Q: How does a nanobody grip a surface that mixes positive and negative side chains with polar groups, all comfortable in water? The target is the UPF0235 protein PYRAB05010 from Pyrococcus abyssi.

Target sequence: MLKEVREGVILRVIVKPNARENSIEGIDEWRGRIKVNIKAQPVKGKANRELIKFLSNLFGAEVEILKGETSREKDVLVRGVNLEEVKRRLKL

Starting nanobody: QVQLVETGGGLVQPGGSLRLSCTASGFTFSEAYMRWVRQAPGKGLEWLSGISYGDGATTYADSVKGRFTISRDNAKNTLYLQMNSLQPDDTAVYFCAASILDDDEDDLAGRTKDYWGQGTQVTVSS

Predicted structure:
Amino acid sequence: MLKEVREGVILRVIVKPNARENSIEGIDEWRGRIKVNIKAQPVKGKANRELIKFLSNLFGAEVEILKGETSREKDVLVRGVNLEEVKRRLKL
Amino acid sequence: QVQLVETGGGLVQPGGSLRLSCTASGFTFSEAYMRWVRQAPGKGLEWLSGISYGDGATTYADSVKGRFTISRDNAKNTLYLQMNSLQPDDTAVYFCAASILDDDEDDLAGRTKDYWGQGTQVTVSS
């Protein structure tokens, strides 16, 4: 669910939109994905922008959706951080 | 039109301090990921620090951690870099950069656009 690459760390997430608050819920062990609650409706781009803002603020880093733009299952790049820092900020 | 203007550069002796400012216009400042990047003579771009949307978290390159502090004042549309304990190796052109989330409702990925200032020269020399 976490992969260190040259540009940073790739997170494999599953997004749950229409949440009451943005949060890291835990791990979906079956999918090997981090469950992320997003306080936004799942309309085109709104949930994705909220996800980017949430994760960027969590890591203090630039965040980019690499895969799954139209899917709840996404691969997300967190730029300029290492695996140790990502694990620390995720508190998983 | 997006503009980023860096000020505060100049000549400073080793061990000295400078505070850089980057004044932004043409976009909602609090909706941008902001960063400082430098380019030393004959070298490539070196990312130094970033600060996330709003009053978000900060990240620093190891080369400047503990000496440089990034901050933002969203009411003044201004990004800051406080630079302490400057060394000759810190001599460079310092750039402000912004990554702005695209507000296009048809954008499936929530992409960002990058904008750069013109830079301000910092020279650390005896």

A: It has to repay displaced water with hydrogen bonds, paired charges and close packing. All structures and binding outcomes here are computed predictions, not experimental measurements. Numbering runs sequentially along each chain, without an antibody scheme.

Q: Each round alters the parent, the best design so far. What happens with E to L at position 31 and Y to F at position 53?

A: The pair ranks worse, so the parent stays. In CDR1, E31 forms a salt bridge with target K53, while Y53 in CDR2 rests against target K53 and S56. A charge and a hydroxyl disappear together, and no reliable pose emerges to show which matters.

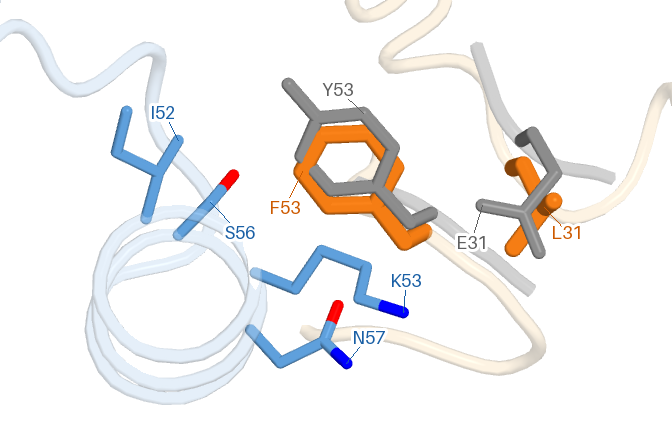
E to L at 31 and Y to F at 53, with old side chains gray, new ones orange, and target I52, K53, S56 and N57 blue. These views use one predicted model apiece and draw its polar contacts as dashes; only those that persist from model to model count as bonds in the text.

Q: What about L to P at position 108 with D to G at position 114?

A: This ranks better and becomes the parent. In CDR3, L108 touches target K44 and T70 and hydrogen-bonds through its backbone to N48, while D114 sits near target E62. Neither new residue holds a steady contact. Relief of charge repulsion may help, as may proline's stiffening of the loop, but their effects cannot be separated.

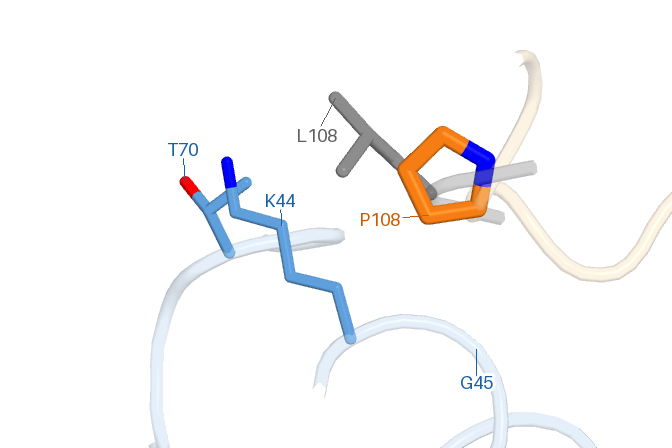
L to P at 108, with target K44, G45 and T70.

Q: And Y to P at position 53?

A: It ranks far worse. Binder Y53 lies against target I52, K53 and S56, and its backbone bonds to N57. The proline variant has no dependable pose, plausibly because it loses the aromatic surface and constrains the backbone.

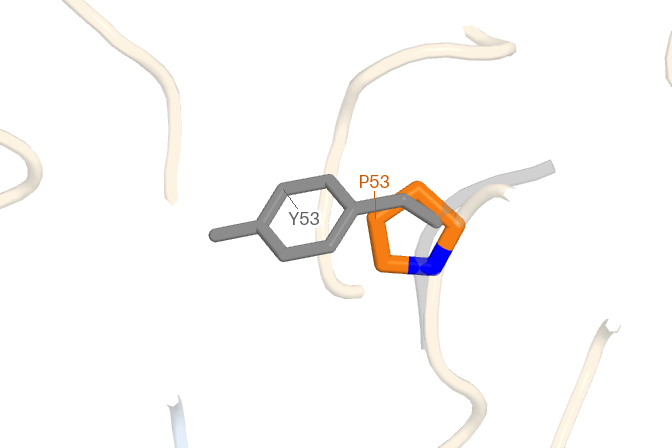
Y to P at 53, with the old binder overlaid on the new pose and no target residue near enough to draw.

Q: How does Y to R at position 33 fare?

A: Far worse than the parent. In CDR1, Y33 covers target A61 and E62 and hydrogen-bonds to the G60 backbone. Arginine leaves the docking uncertain, suggesting that a flexible cation cannot stand in for the ring, even near a glutamate.

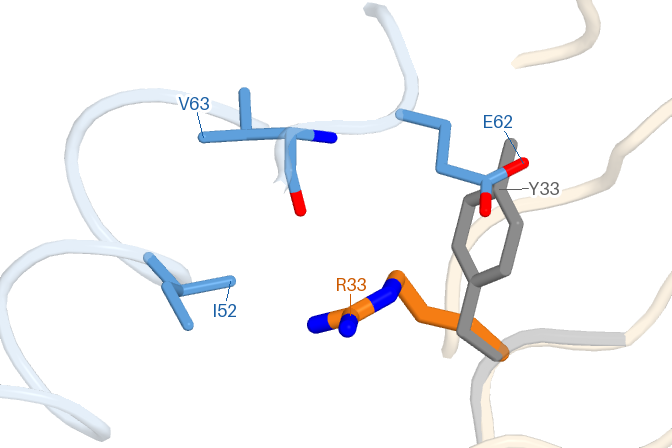
Y to R at 33, old binder overlaid on the new pose, with target I52, E62 and V63.

Q: What comes of S to H at position 52 with A to S at position 57?

A: Together they rank far worse. Both original CDR2 residues nestle against target N57 and hydrogen-bond with it, and S52 also bonds to target S56. Larger side chains may crowd this spot, though the new pose is too uncertain to tell.

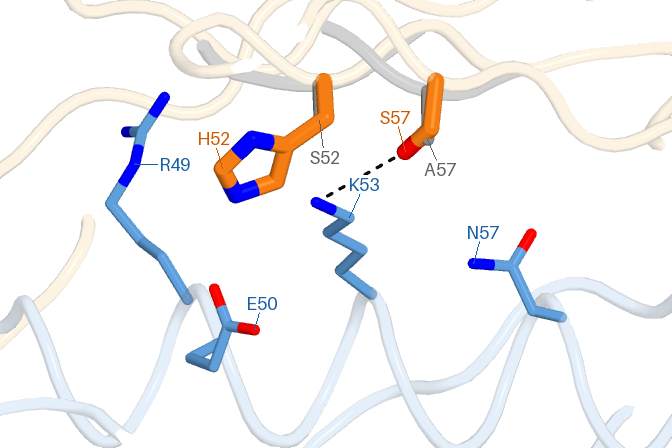
S to H at 52 and A to S at 57, old binder overlaid on the new pose, with target R49, E50, K53 and N57.

Q: And S to N at position 52 alone?

A: That also ranks far worse, with no trustworthy pose. Asparagine can hydrogen-bond too, so serine's fit against target S56 and N57 probably depends on its small size.

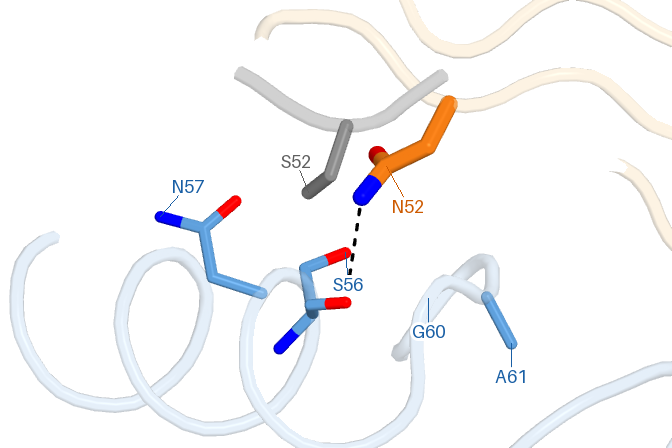
S to N at 52, with target S56, N57, G60 and A61.

Q: What does E to D at position 31 do?

A: It ranks slightly better and is carried forward. In this parent, E31 pairs with target R49 and K53, whereas D31 pairs only with K53. The negative charge survives, but the contacts do not explain the gain.

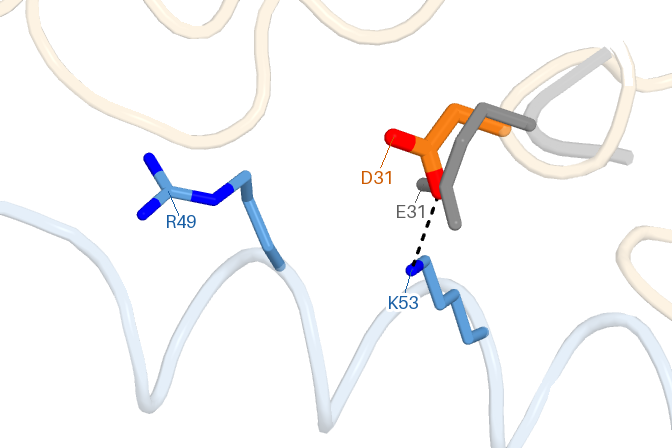
E to D at 31, with target R49 and K53.

Q: How about Y to N at position 33?

A: The design ranks far worse. The tyrosine's packing against target A61 and E62 gives way to an uncertain pose, perhaps because a small amide covers too little surface.

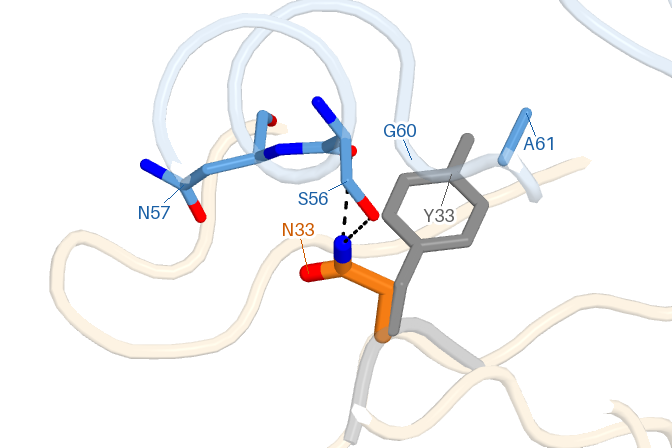
Y to N at 33, old binder overlaid on the new pose, with target S56, N57, G60 and A61.

Q: And Y to D at position 53 with A to W at position 109?

A: This round ranks far worse, and no convincing pose results. Aspartate removes the ring lying on target I52, K53 and S56, while tryptophan adds bulk where binder A109 meets target G45 and N48. Either could be responsible.

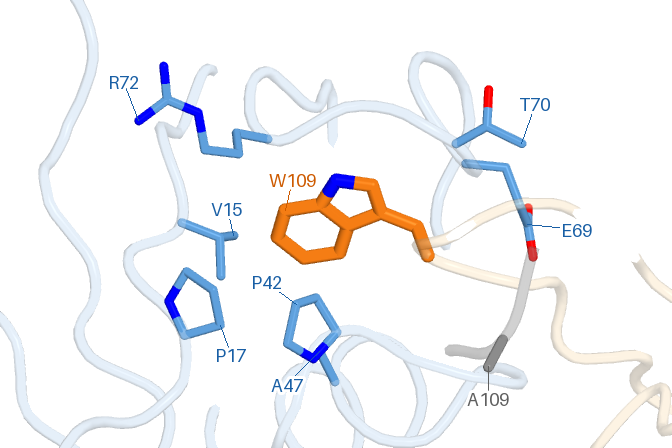
A to W at 109, old binder overlaid on the new pose, with target residues including P42, A47, E69 and T70.

Q: What follows from D to N at position 107 with A to G at position 109?

A: A slightly better rank makes this the parent. Position 107 has no lasting contact before or after, and G109 only grazes target N48 and E69. Nearby, the binder gains backbone hydrogen bonds from P108 to target N48 and G110 to target I65, plus a salt bridge from R111 to target E69. It loses the links from Y53's backbone to target N57 and from E105 to target K44. CDR3 seems to resettle, though neither replacement alone can be credited.

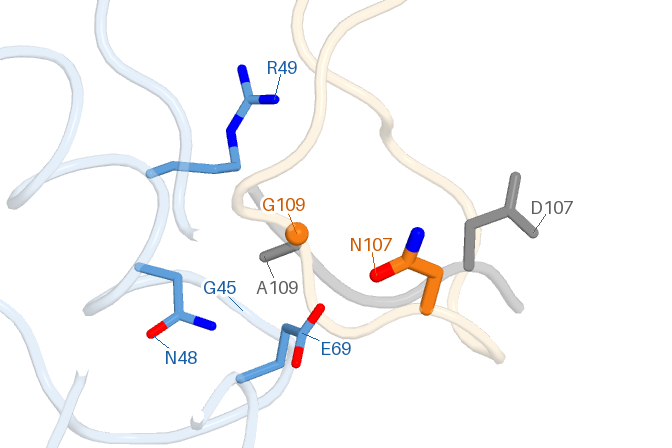
D to N at 107 and A to G at 109, with target G45, N48, R49 and E69.

Q: What about S to K at position 99?

A: The rank is essentially unchanged, so serine stays. Lysine turns this CDR3 residue's hydrogen bond with target E62 into a salt bridge. Backbone-mediated bonds to target N57 and N48 appear while the one to I65 goes, so the changes may cancel.

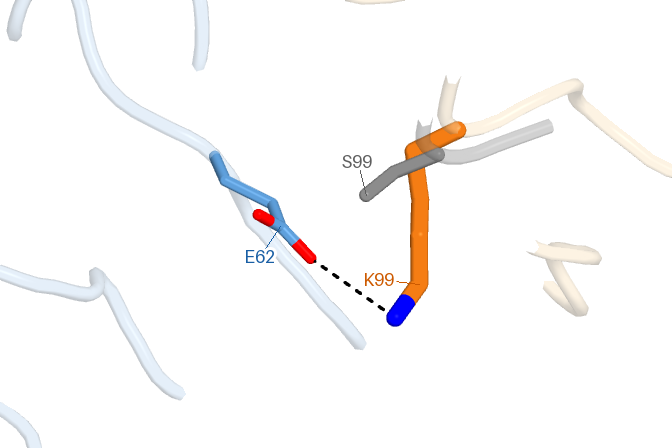
S to K at 99, with target E62.

Q: And Y to I at position 33?

A: Isoleucine ranks far worse, without a reliable pose. Hydrophobicity alone seems insufficient: a branched chain may not lie across target A61 and E62 as the flat ring does.

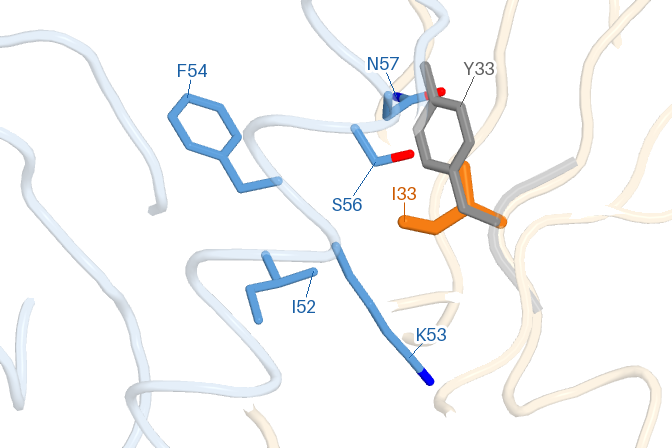
Y to I at 33, old binder overlaid on the new pose, with target I52, K53, F54, S56 and N57.

Q: How does L to D at position 101 turn out?

A: It ranks far worse. In CDR3, L101 leans on target R49, I52 and K53, while the aspartate variant cannot be placed with confidence. Despite their positive tips, arginine and lysine have hydrocarbon stems, which probably suit leucine.

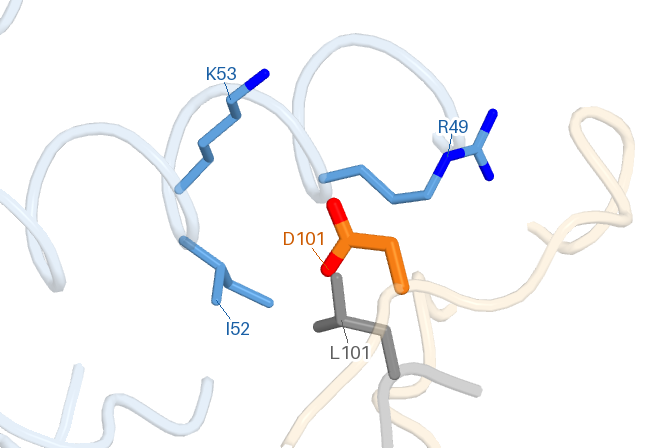
L to D at 101, with target R49, I52 and K53.

Q: What of Y to E at position 33 with G to S at position 56?

A: The combination ranks far worse, and its docking is unresolved. Glutamate would put a negative charge where the ring meets target E62, and serine enlarges a CDR2 residue that just brushes target N57. Earlier rounds make the lost tyrosine the likelier cause.

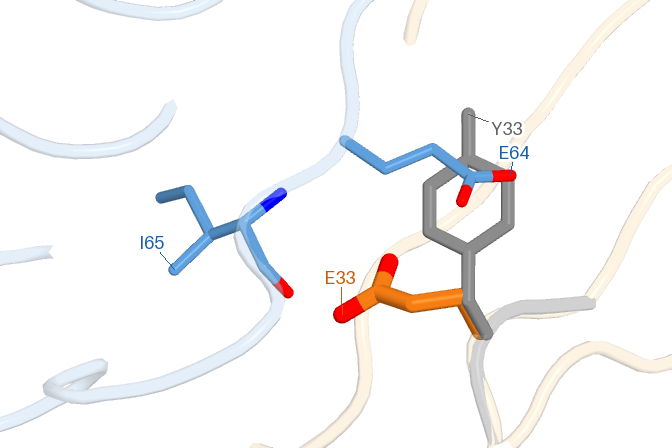
Y to E at 33, old binder overlaid on the new pose, with target E64 and I65.

Q: And A to G at position 57?

A: Glycine ranks better and is kept. It gives up alanine's packing on target N57 but retains the backbone hydrogen bond. Binder Y33 and S52 gain bonds to the backbones of target G60 and N57, respectively, while contacts from Y53 to target I52, P108 to target T70 and G110 to target I65 drop away. Removing the methyl may let CDR1 and CDR2 seat more closely.

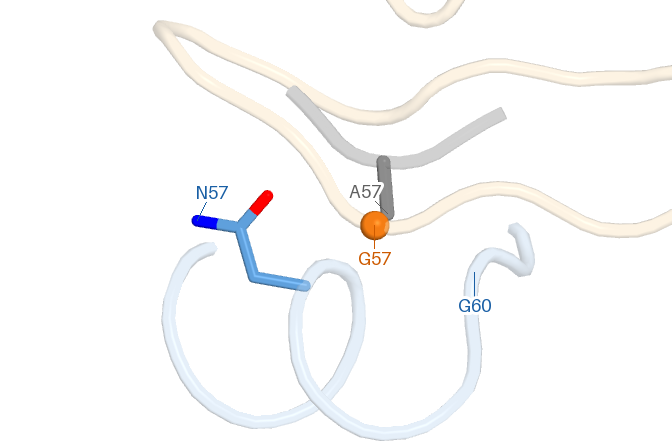
A to G at 57, with target N57 and G60.

Q: What happens with G to H at position 57 and S to K at position 99?

A: They rank far worse. The parent bonds to target N57 and E62 through these positions, but the variant finds no credible pose. Since K99 is about neutral in an earlier parent, histidine's bulk is the stronger suspect.

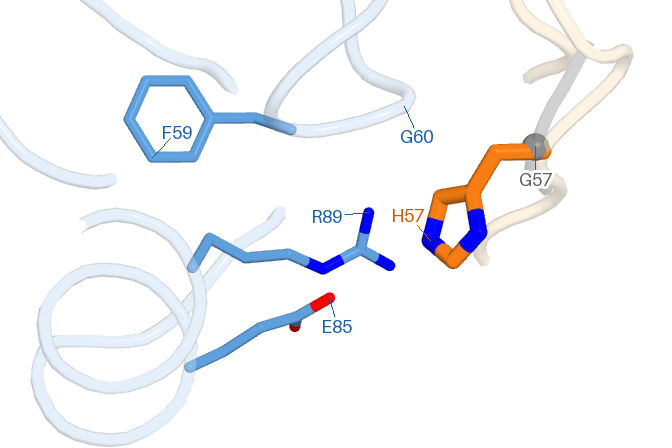
G to H at 57, old binder overlaid on the new pose, with target F59, G60, E85 and R89.

Q: And G to V at position 57 with L to R at position 101?

A: This ranks slightly worse, and the parent stands. V57 loses glycine's bond to target N57, and R101 leaves leucine's place on target R49 and K53 to lie against target R6, a like charge. The pose is different, so the mild drop says little about tolerance at the original site.

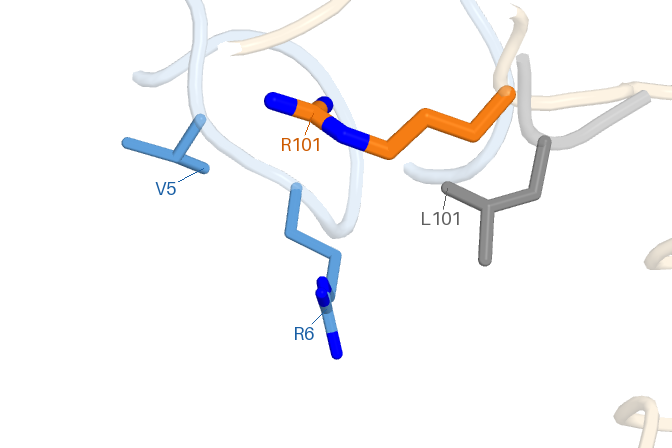
L to R at 101, old binder overlaid on the new pose, with target V5 and R6.

Q: Which design is best overall?

A: The one carrying D31, G57, N107, P108, G109 and G114. It ranks far better than the start, and its predicted interface is moderately confident.

Its sequence: QVQLVETGGGLVQPGGSLRLSCTASGFTFSDAYMRWVRQAPGKGLEWLSGISYGDGGTTYADSVKGRFTISRDNAKNTLYLQMNSLQPDDTAVYFCAASILDDDEDNPGGRTKGYWGQGTQVTVSS

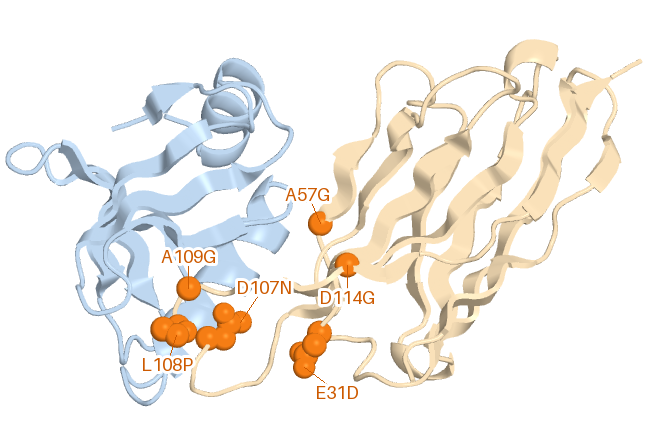
The final complex, with the target pale blue, the binder pale orange and side chains that differ from the start as orange spheres.

Q: What does this target want from a binder?

A: The predictions favor tyrosine at binder position 33 over target G60, A61 and E62, tyrosine at 53 against target K53 and S56, and leucine at 101 against target R49 and K53. Beside target N57, they favor small residues: serine at 52 and glycine at 57.

Complementary charges surround this modelled core. Binder D31, D103 and E105 face the target's basic K53, R49 and K44, while binder R35 and the hydroxyl of S99 engage target E62. Binder P108 and G109 offer backbone hydrogen bonds to target N48 and I65, though each arrives alongside another replacement.

For predicted binding, avoid removing either ring, enlarging 52 or 57, or putting aspartate at 101, and probably keep negative charge away from target E62.